# Shaping a minibinder against the Ecm29 N-terminal domain

The surface this binder covers is built from helices, with a patch of nonpolar side chains bordered by lysines, arginines and glutamates. It belongs to a flowering plant (Mesangiospermae) protein, the proteasome component Ecm29 N-terminal domain-containing protein, of which the sequence here may be a single domain.

Target sequence: MAEPSAAPPAPTDAEREDALDRMLTWLALAEDARLAPLLVRVLPYAITSFASTSTSVRKLAMEILSHINKRVKHRPEISLPMLDLWKIYTESASTSIVRNFCIVYIEMAFERLPSEV

The starting minibinder, 86 residues long: QSEMSESDEEVWRGFLKYFLEFMASLDDSDDPEEVRELIKEFKENFPELEKVLDEMAKNDPDARDFLEFFRDFIEDYEDDFEKEKQ

In silico complex, binder last:
Amino acid sequence: MAEPSAAPPAPTDAEREDALDRMLTWLALAEDARLAPLLVRVLPYAITSFASTSTSVRKLAMEILSHINKRVKHRPEISLPMLDLWKIYTESASTSIVRNFCIVYIEMAFERLPSEV
Amino acid sequence: QSEMSESDEEVWRGFLKYFLEFMASLDDSDDPEEVRELIKEFKENFPELEKVLDEMAKNDPDARDFLEFFRDFIEDYEDDFEKEKQ
């Protein structure tokens, strides 16, 4: 039996809904101190989910993004997963909306870095 | 105009930022009248934004699809909001 690469199979819309719903719950229960490591997984997953044509998937992804923005708005010390977002942005398979969401959060991540002299 | 895609990206990015800030404002408010005012203002401004974005979306079916999604999303939010407050 040949083992596939570590890349996961593409999730179905039902699998995406379940994952996004759980992630929204994890975000709601997470303390701010634990938020940055959680965002490393959650933010790229929510953004790439906009490639789905399912309205239910897109709705959950939007709810996650809105929640994230609310949580980090007053906590500039909470880092965002800039490298993972750049990776998604550079993938040719990414749709226009996915790439534009990546840029929004990359820009936000950049603004949270210390200024240079 | 090959550089129009960069200008179009800036417009899309501006809209996405605006929409996310609008959603965050709805979630932050405890006052139902404030929520109604925010939704009303968004709905009054959205047709003008839609005209601009729709012109851009002529050659990008994903953009057109998401304009419809955002419109429907706010209508659903408003319907759910009014149901909970009745």

The binder meets the target with its first and third helices. From helix 1, W12, L16, F19 and L20 lie across target residues including M62, L65, I97, F101 and Y105. From helix 3, F66, F69 and F73 cover the area around target F50, R58, K59 and M62. Salt bridges flank these contacts.

Each design makes one or two swaps in the baseline, the best design so far, and is ranked against it. All structures and outcomes here come from a model that predicts structure, and none has been tested by experiment.

## Design 1: L20Y+D27L

With L20Y+D27L, both in helix 1, the design ranks far worse. In the baseline, binder L20 rests against target L65 and Y105, and binder D27 hydrogen bonds to target S66. The model cannot place the altered binder reliably, so there are no new contacts to compare. Tyrosine may crowd the leucine's site, and a leucine side chain cannot replace the aspartate's hydrogen bond, but neither effect is isolated. The starting design remains the baseline.

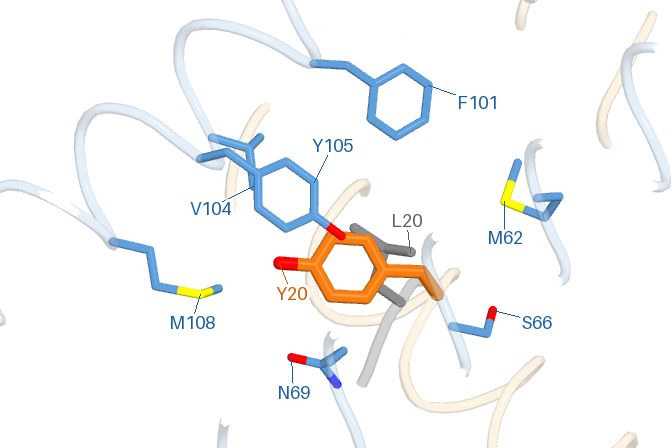
L20Y among target residues including M62, F101 and Y105, with the old side chain in gray, the new one in orange and the target's residues in blue. The close-ups each come from a single predicted structure, whose polar contacts are dashed; the text follows the consensus of the predictions, so the two can differ.

## Design 2: L16A

The predicted effect of L16A is negative. Leucine reaches from helix 1 to target I97, N100 and F101, while alanine, with only a methyl group, keeps just F101. Other contacts shift too: binder M23 replaces F19 against target M62, and helix 3 loses some contact with target R58 and K59. Shortening the side chain probably leaves a nonpolar space unfilled, and the swap is dropped.

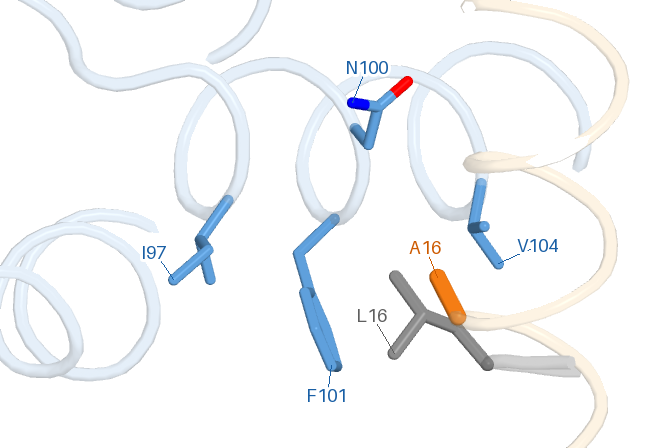
L16A with target I97, N100, F101 and V104.

## Design 3: F66L+D76F

The helix 3 pair F66L+D76F ranks worse and is set aside. Binder F66 spans target F50, R58 and I97, whereas leucine reaches only I97. At binder position 76, a salt bridge to target K59 gives way to a ring lying against that lysine. Either the reduced coverage or the lost charge pairing could be responsible.

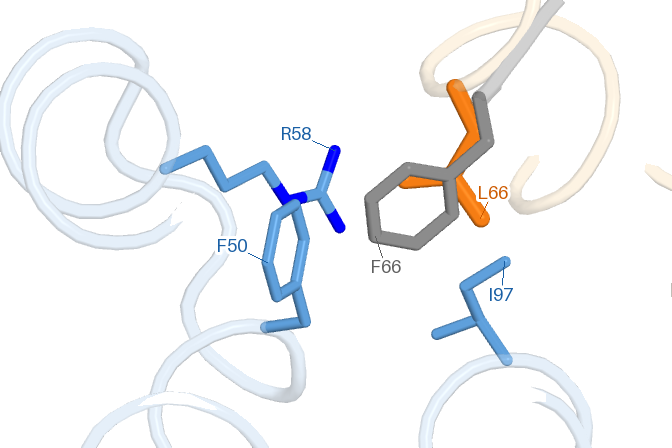
F66L beside target F50, R58 and I97.

## Design 4: D65E+F66E

D65E+F66E, also in helix 3, leaves the ranking about level. Binder position 65 loses its salt bridge to target R58, and glutamate at 66 keeps only target I97. Binder F69 picks up target F50, which may compensate, although binder L16 loses target I97. The contacts do not fully explain this tolerance, but it cautions against blaming design 3 on the missing ring alone. The baseline stays.

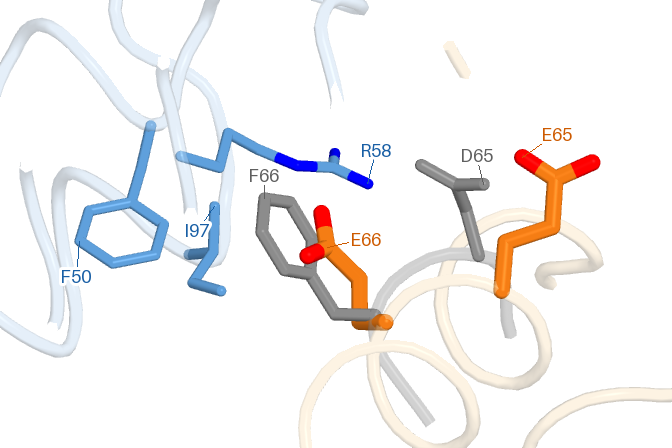
D65E+F66E near target F50, R58 and I97.

## Design 5: E9V+F70W

For E9V+F70W, the predicted effect is negative. In helix 1, valine gives up the salt bridge from binder E9 to target R99 and only grazes target N100 and I103. In helix 3, binder F70 has a slight contact with target M62 and F101, and tryptophan makes no lasting one. Polar contacts appear elsewhere, but binder L16 loses target I97, and binder F66 loses target F50 and R58. The cost may lie in the lost charge or in fitting the larger ring. Neither swap is kept.

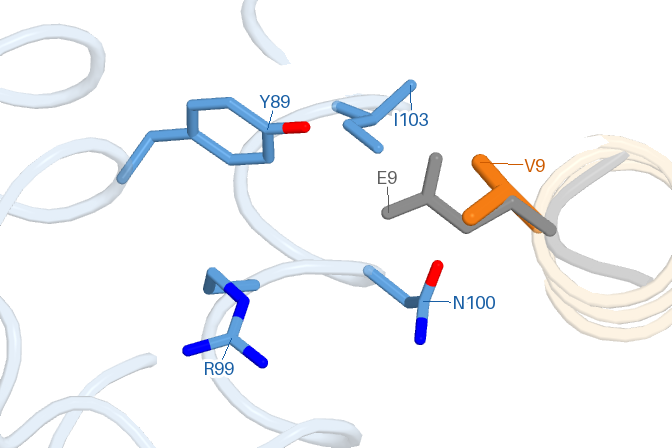
E9V with target Y89, R99, N100 and I103.

## Design 6: D60Y

D60Y, in the loop before helix 3, ranks better and becomes the baseline. The aspartate only brushes target S96, and the tyrosine has no consistent partner on the target. The visible gain lies elsewhere, in a hydrogen bond from binder E9 to target N100. Local contacts do not explain the result, though removing a charge might help the loop sit near the target.

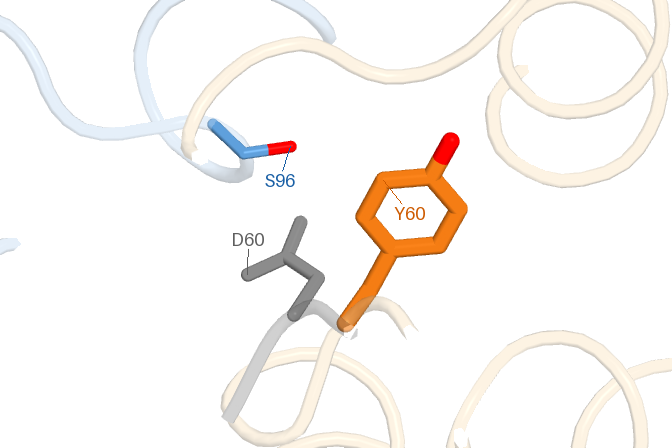
D60Y next to target S96.

## Design 7: L16I

Swapping in isoleucine, L16I, makes the design rank far worse. The new side chain keeps target N100 and F101 but trades I97 for V104. Binder E9 and R13 lose their hydrogen bonds to target N100, while R13 gains a salt bridge to target E107. Isoleucine has the same atoms as leucine but branches closer to the backbone. Together with the alanine result, this suggests that the site depends on leucine's reach and shape. L16 stays.

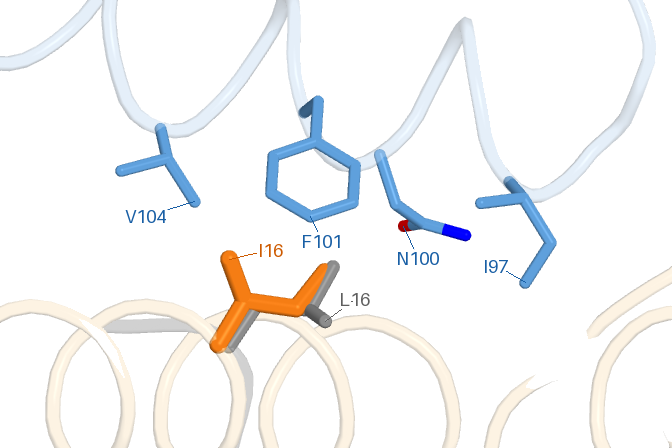
L16I amid target I97, N100, F101 and V104.

## Design 8: R13V+A24V

The predicted effect of R13V+A24V, both in helix 1, is positive. Valine at binder position 13 loses arginine's hydrogen bond to target N100 but still lies against N100, I103 and V104. At binder position 24, valine adds target K70 to alanine's contact with N69.

Nearby, binder E9 moves its hydrogen bond from target N100 to Y89, binder L16 trades target I97 for V104, and binder D28 forms a salt bridge with target K70. Compact nonpolar groups plausibly suit the target's aliphatic side chains and the lysine's carbon stem, though the credit cannot be divided. Both swaps join the baseline.

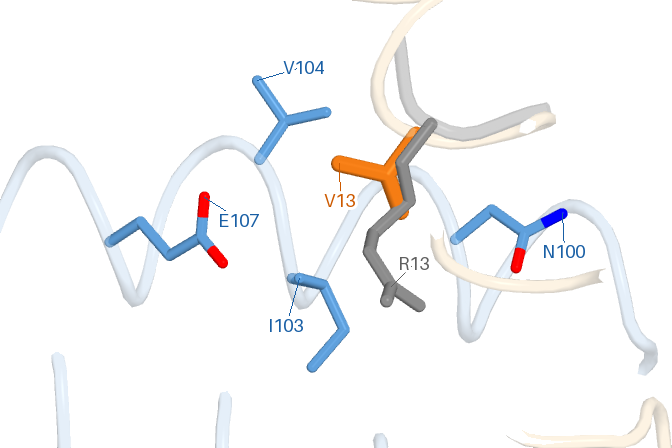
R13V facing target N100, I103, V104 and E107.

## Design 9: D62S+F66I

D62S+F66I ranks about the same, so the baseline holds. In the binder's loop, D62 touches target T95 and S96 and hydrogen bonds to the backbone of S96 and I97, none of which serine maintains. Isoleucine at binder position 66 keeps only target I97. As in design 4, binder F69 takes up target F50, and here binder L16 also regains target I97, so neighbours may be covering the losses.

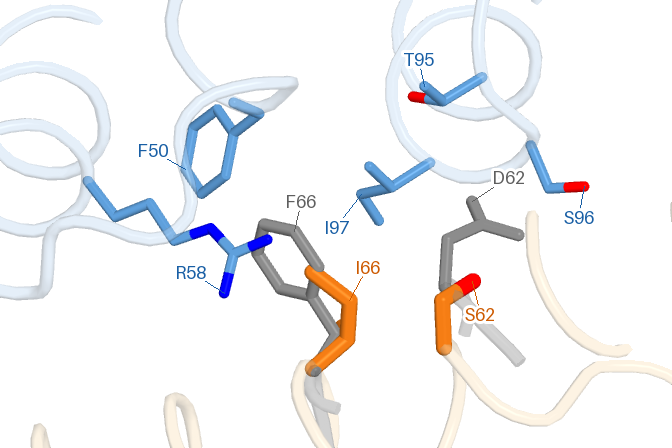
D62S+F66I with target F50, R58, T95, S96 and I97.

## Design 10: L20M

With L20M, the predicted effect is neutral. Leucine contacts target L65 and Y105, while methionine keeps L65 and turns toward target M62 and S66. A flexible nonpolar chain seems an adequate substitute at this helix 1 site, which the tyrosine of design 1 may not be. The baseline keeps leucine.

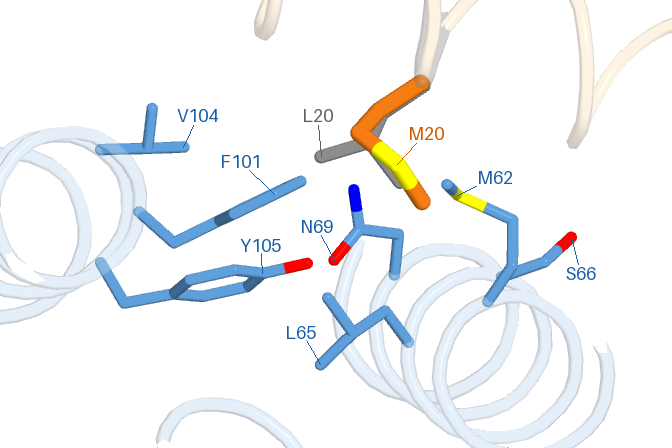
L20M among target residues including M62, L65, S66 and Y105.

## Design 11: F73I

The ranking hardly moves with F73I, and the swap is not adopted. Phenylalanine in helix 3 lies over target K59 and M62, whereas isoleucine just skims M62. Since nothing replaces the lost contact, the ring probably contributes less than its size suggests.

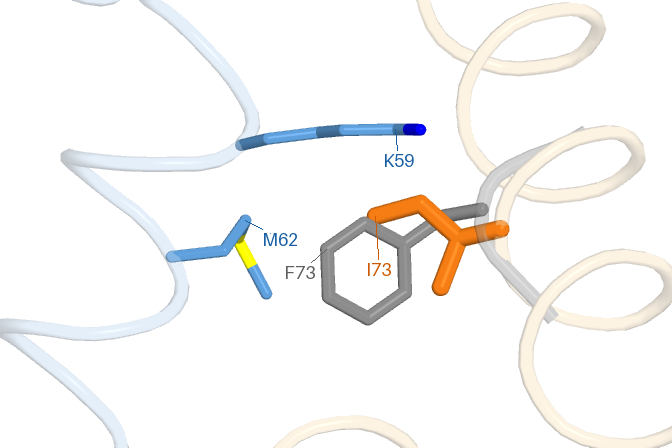
F73I beside target K59 and M62.

## Design 12: F73E

F73E ranks level with the baseline, which is unchanged. The ring's contacts with target K59 and M62 are replaced by a salt bridge to K59. Lysine offers both a nonpolar stem and a charged tip, so either partner makes chemical sense. Given that isoleucine is tolerated too, the simplest reading is that this position is permissive.

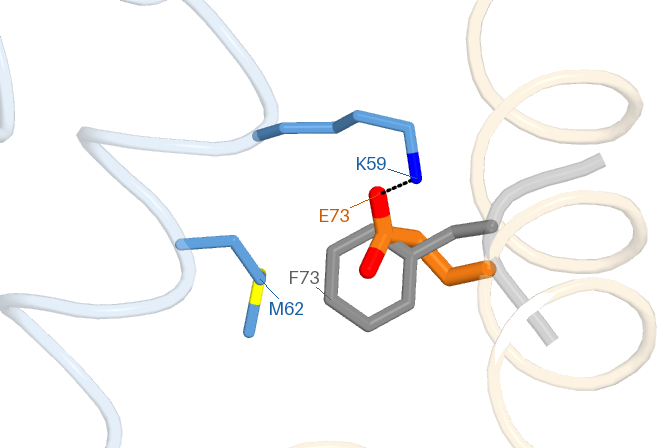
F73E with target K59 and M62.

## Design 13: Y60F

The loop swap Y60F ranks far better and is carried forward. In the baseline, tyrosine makes only glancing contact with target S96, but phenylalanine settles against both S96 and I97. Binder M4 also reaches target S96 and binder L16 regains target I97, while binder D62 releases S96 and binder W12 releases I97.

The two rings differ only by a hydroxyl group. Burying a polar group without a partner is costly, so removing it may let the ring sit closer. That reading fits the whole series at this position, where the ranking improves from charged aspartate to tyrosine to nonpolar phenylalanine.

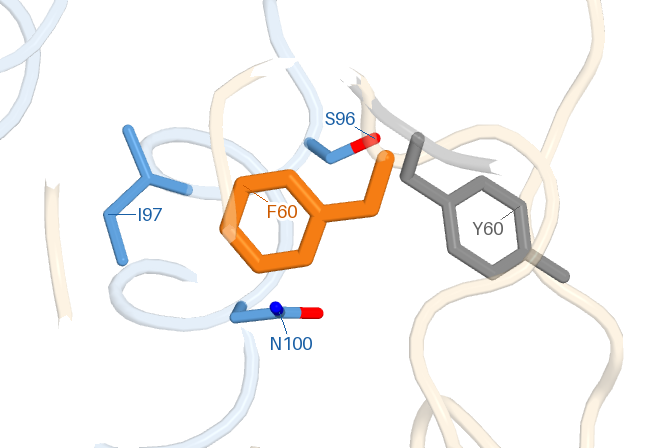
Y60F near target S96, I97 and N100.

## Design 14: M4S+D27E

M4S+D27E has essentially no predicted effect and is not retained. Serine in the binder's N-terminal loop loses methionine's contact with target S96, and the salt bridge from binder E3 to target R99 goes as well. In helix 1, the longer glutamate hydrogen bonds to target S66, which binder D27 only grazes in this baseline. The changes may cancel, or each may matter little.

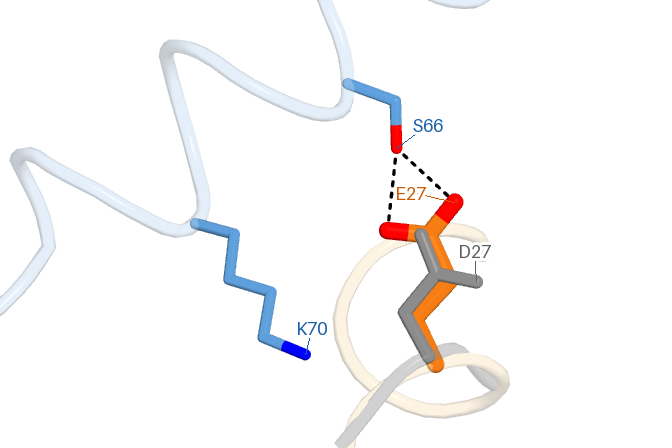
D27E alongside target S66 and K70.

## Design 15: K17V+F66Y

Combining K17V+F66Y gives much the same ranking. Valine in helix 1 keeps contact with target V104 but loses lysine's salt bridge to target E107. Tyrosine in helix 3 preserves the ring's contacts and adds hydrogen bonds to target R58 and the backbone of target F50. Such bonds replace bonds to water, so their net value may be small, or it may be offset by the lost salt bridge. The baseline stands.

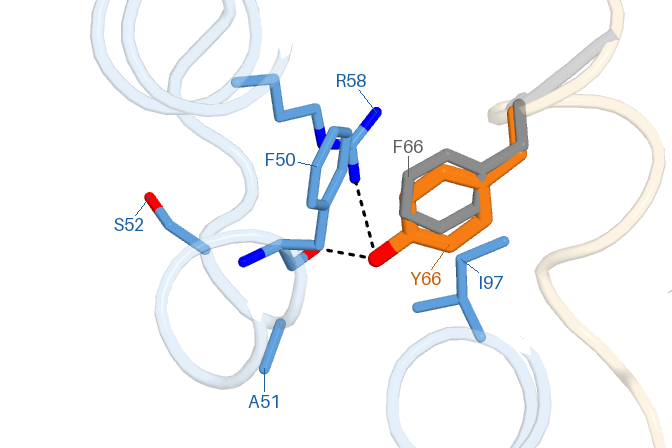
F66Y with target F50, A51, S52, R58 and I97.

## Design 16: K17R

The predicted effect of K17R is neutral, and lysine stays. Arginine maintains the salt bridge to target E107, as expected of another positive side chain, although both it and binder L16 lose contact with target V104. Along with design 15, this suggests some latitude at binder position 17.

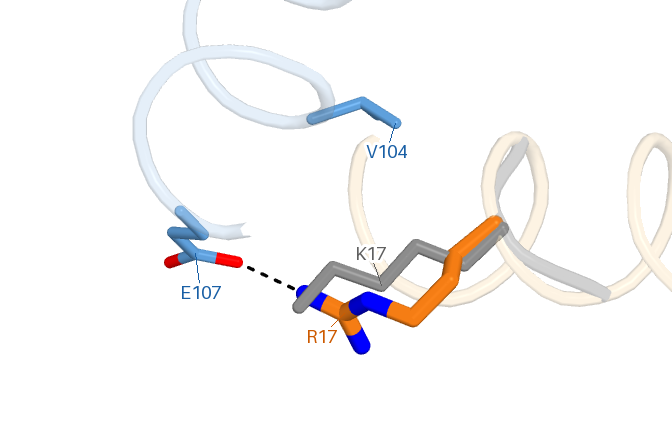
K17R beside target V104 and E107.

## Design 17: E9Y+D28E

E9Y+D28E, toward opposite ends of helix 1, ranks far worse. Binder E9 hydrogen bonds to target Y89 and rests against Y89 and I103. Tyrosine keeps I103 but leaves Y89 and bonds to target E107. Binder D28 forms salt bridges with target K70 and K73, whereas glutamate, despite its equal charge, merely touches K70.

Distant contacts also disappear, including binder M4 with target S96 and binder F69 with target M62, which suggests that the whole binder shifts. Either swap could be the cause, and both are discarded.

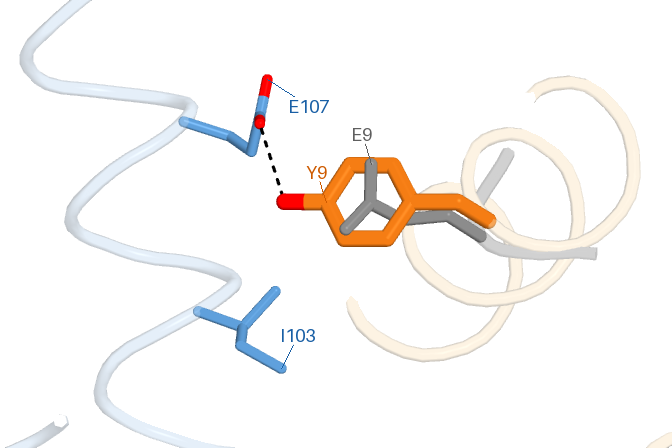
E9Y near target I103 and E107, with the old binder laid onto the new pose.

## Design 18: D80N

D80N leaves the ranking essentially unchanged. This aspartate, late in helix 3, is only just within reach of target K59, and asparagine makes no persistent contact. A charge so peripheral probably adds little. The swap is not carried forward.

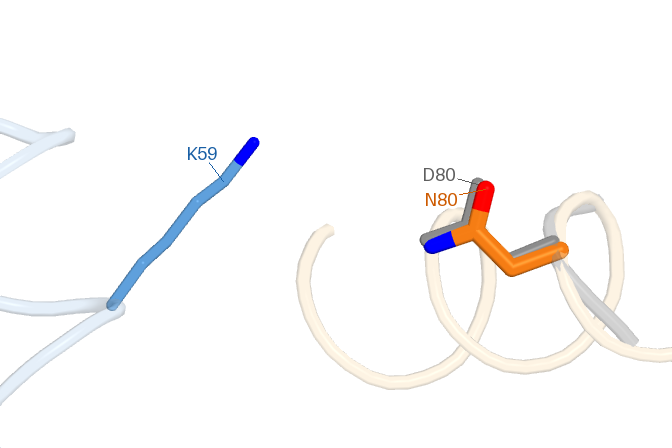
D80N with target K59.

## Design 19: L16A

On the current baseline, the predicted effect of L16A is strongly negative, and leucine is retained. Binder L16 now contacts target I97, N100, F101 and V104, and alanine again keeps only F101. Binder L20 and F66 both gain contact with target F101, as though filling the gap, while L20 leaves target M62 and N69. The penalty is larger than in design 2, perhaps because the leucine is now more fully enclosed.

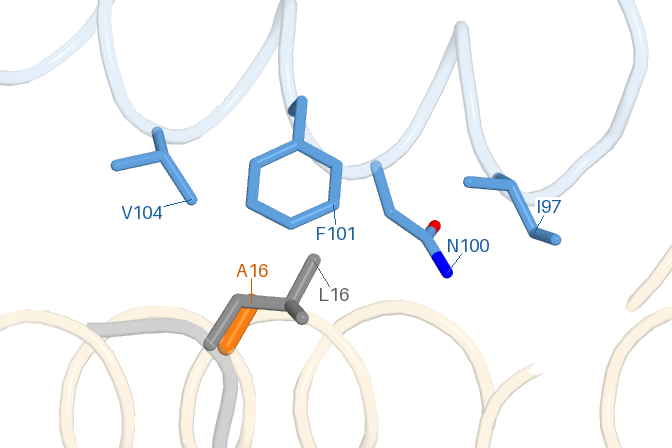
L16A surrounded by target I97, N100, F101 and V104.

## The resulting binder: R13V+A24V+D60F

Design 13 is the best overall. It carries R13V+A24V and D60F, the latter reached by way of tyrosine. It ranks far better than the start, and its interface is predicted with confidence.

Final sequence: QSEMSESDEEVWVGFLKYFLEFMVSLDDSDDPEEVRELIKEFKENFPELEKVLDEMAKNFPDARDFLEFFRDFIEDYEDDFEKEKQ

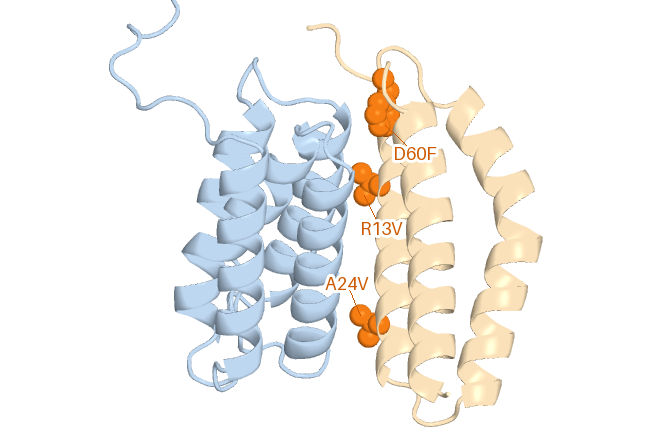
The whole final complex, with the target in pale blue, the binder in pale orange and the side chains that differ from the start as orange spheres.

## What this target wants from a binder

The predictions favor closely fitted nonpolar side chains over the target's stretch from S96 to V104. The clearest preferences are leucine at binder position 16, against target I97, N100, F101 and V104, and phenylalanine at binder position 60, against target S96 and I97. Valines at binder positions 13 and 24 are favored as a pair, and position 20 accepts leucine or methionine.

Toward the ends of helix 1, the predictions favor keeping binder E9 by target Y89 and binder D28 by target K70 and K73, although neither is tested alone. Helix 3 covers target F50, R58, K59 and M62 with more freedom. Binder positions 66 and 73 each take aromatic, aliphatic or acidic side chains in designs that rank level, while binder F69 makes broad contact but is never varied.

The predictions argue most directly against shortening binder L16 or moving its branch point, and against returning aspartate or tyrosine to position 60. New aromatic rings at binder positions 9, 20, 70 and 76 also deserve caution, since each appears in a design that ranks worse, though always alongside another swap.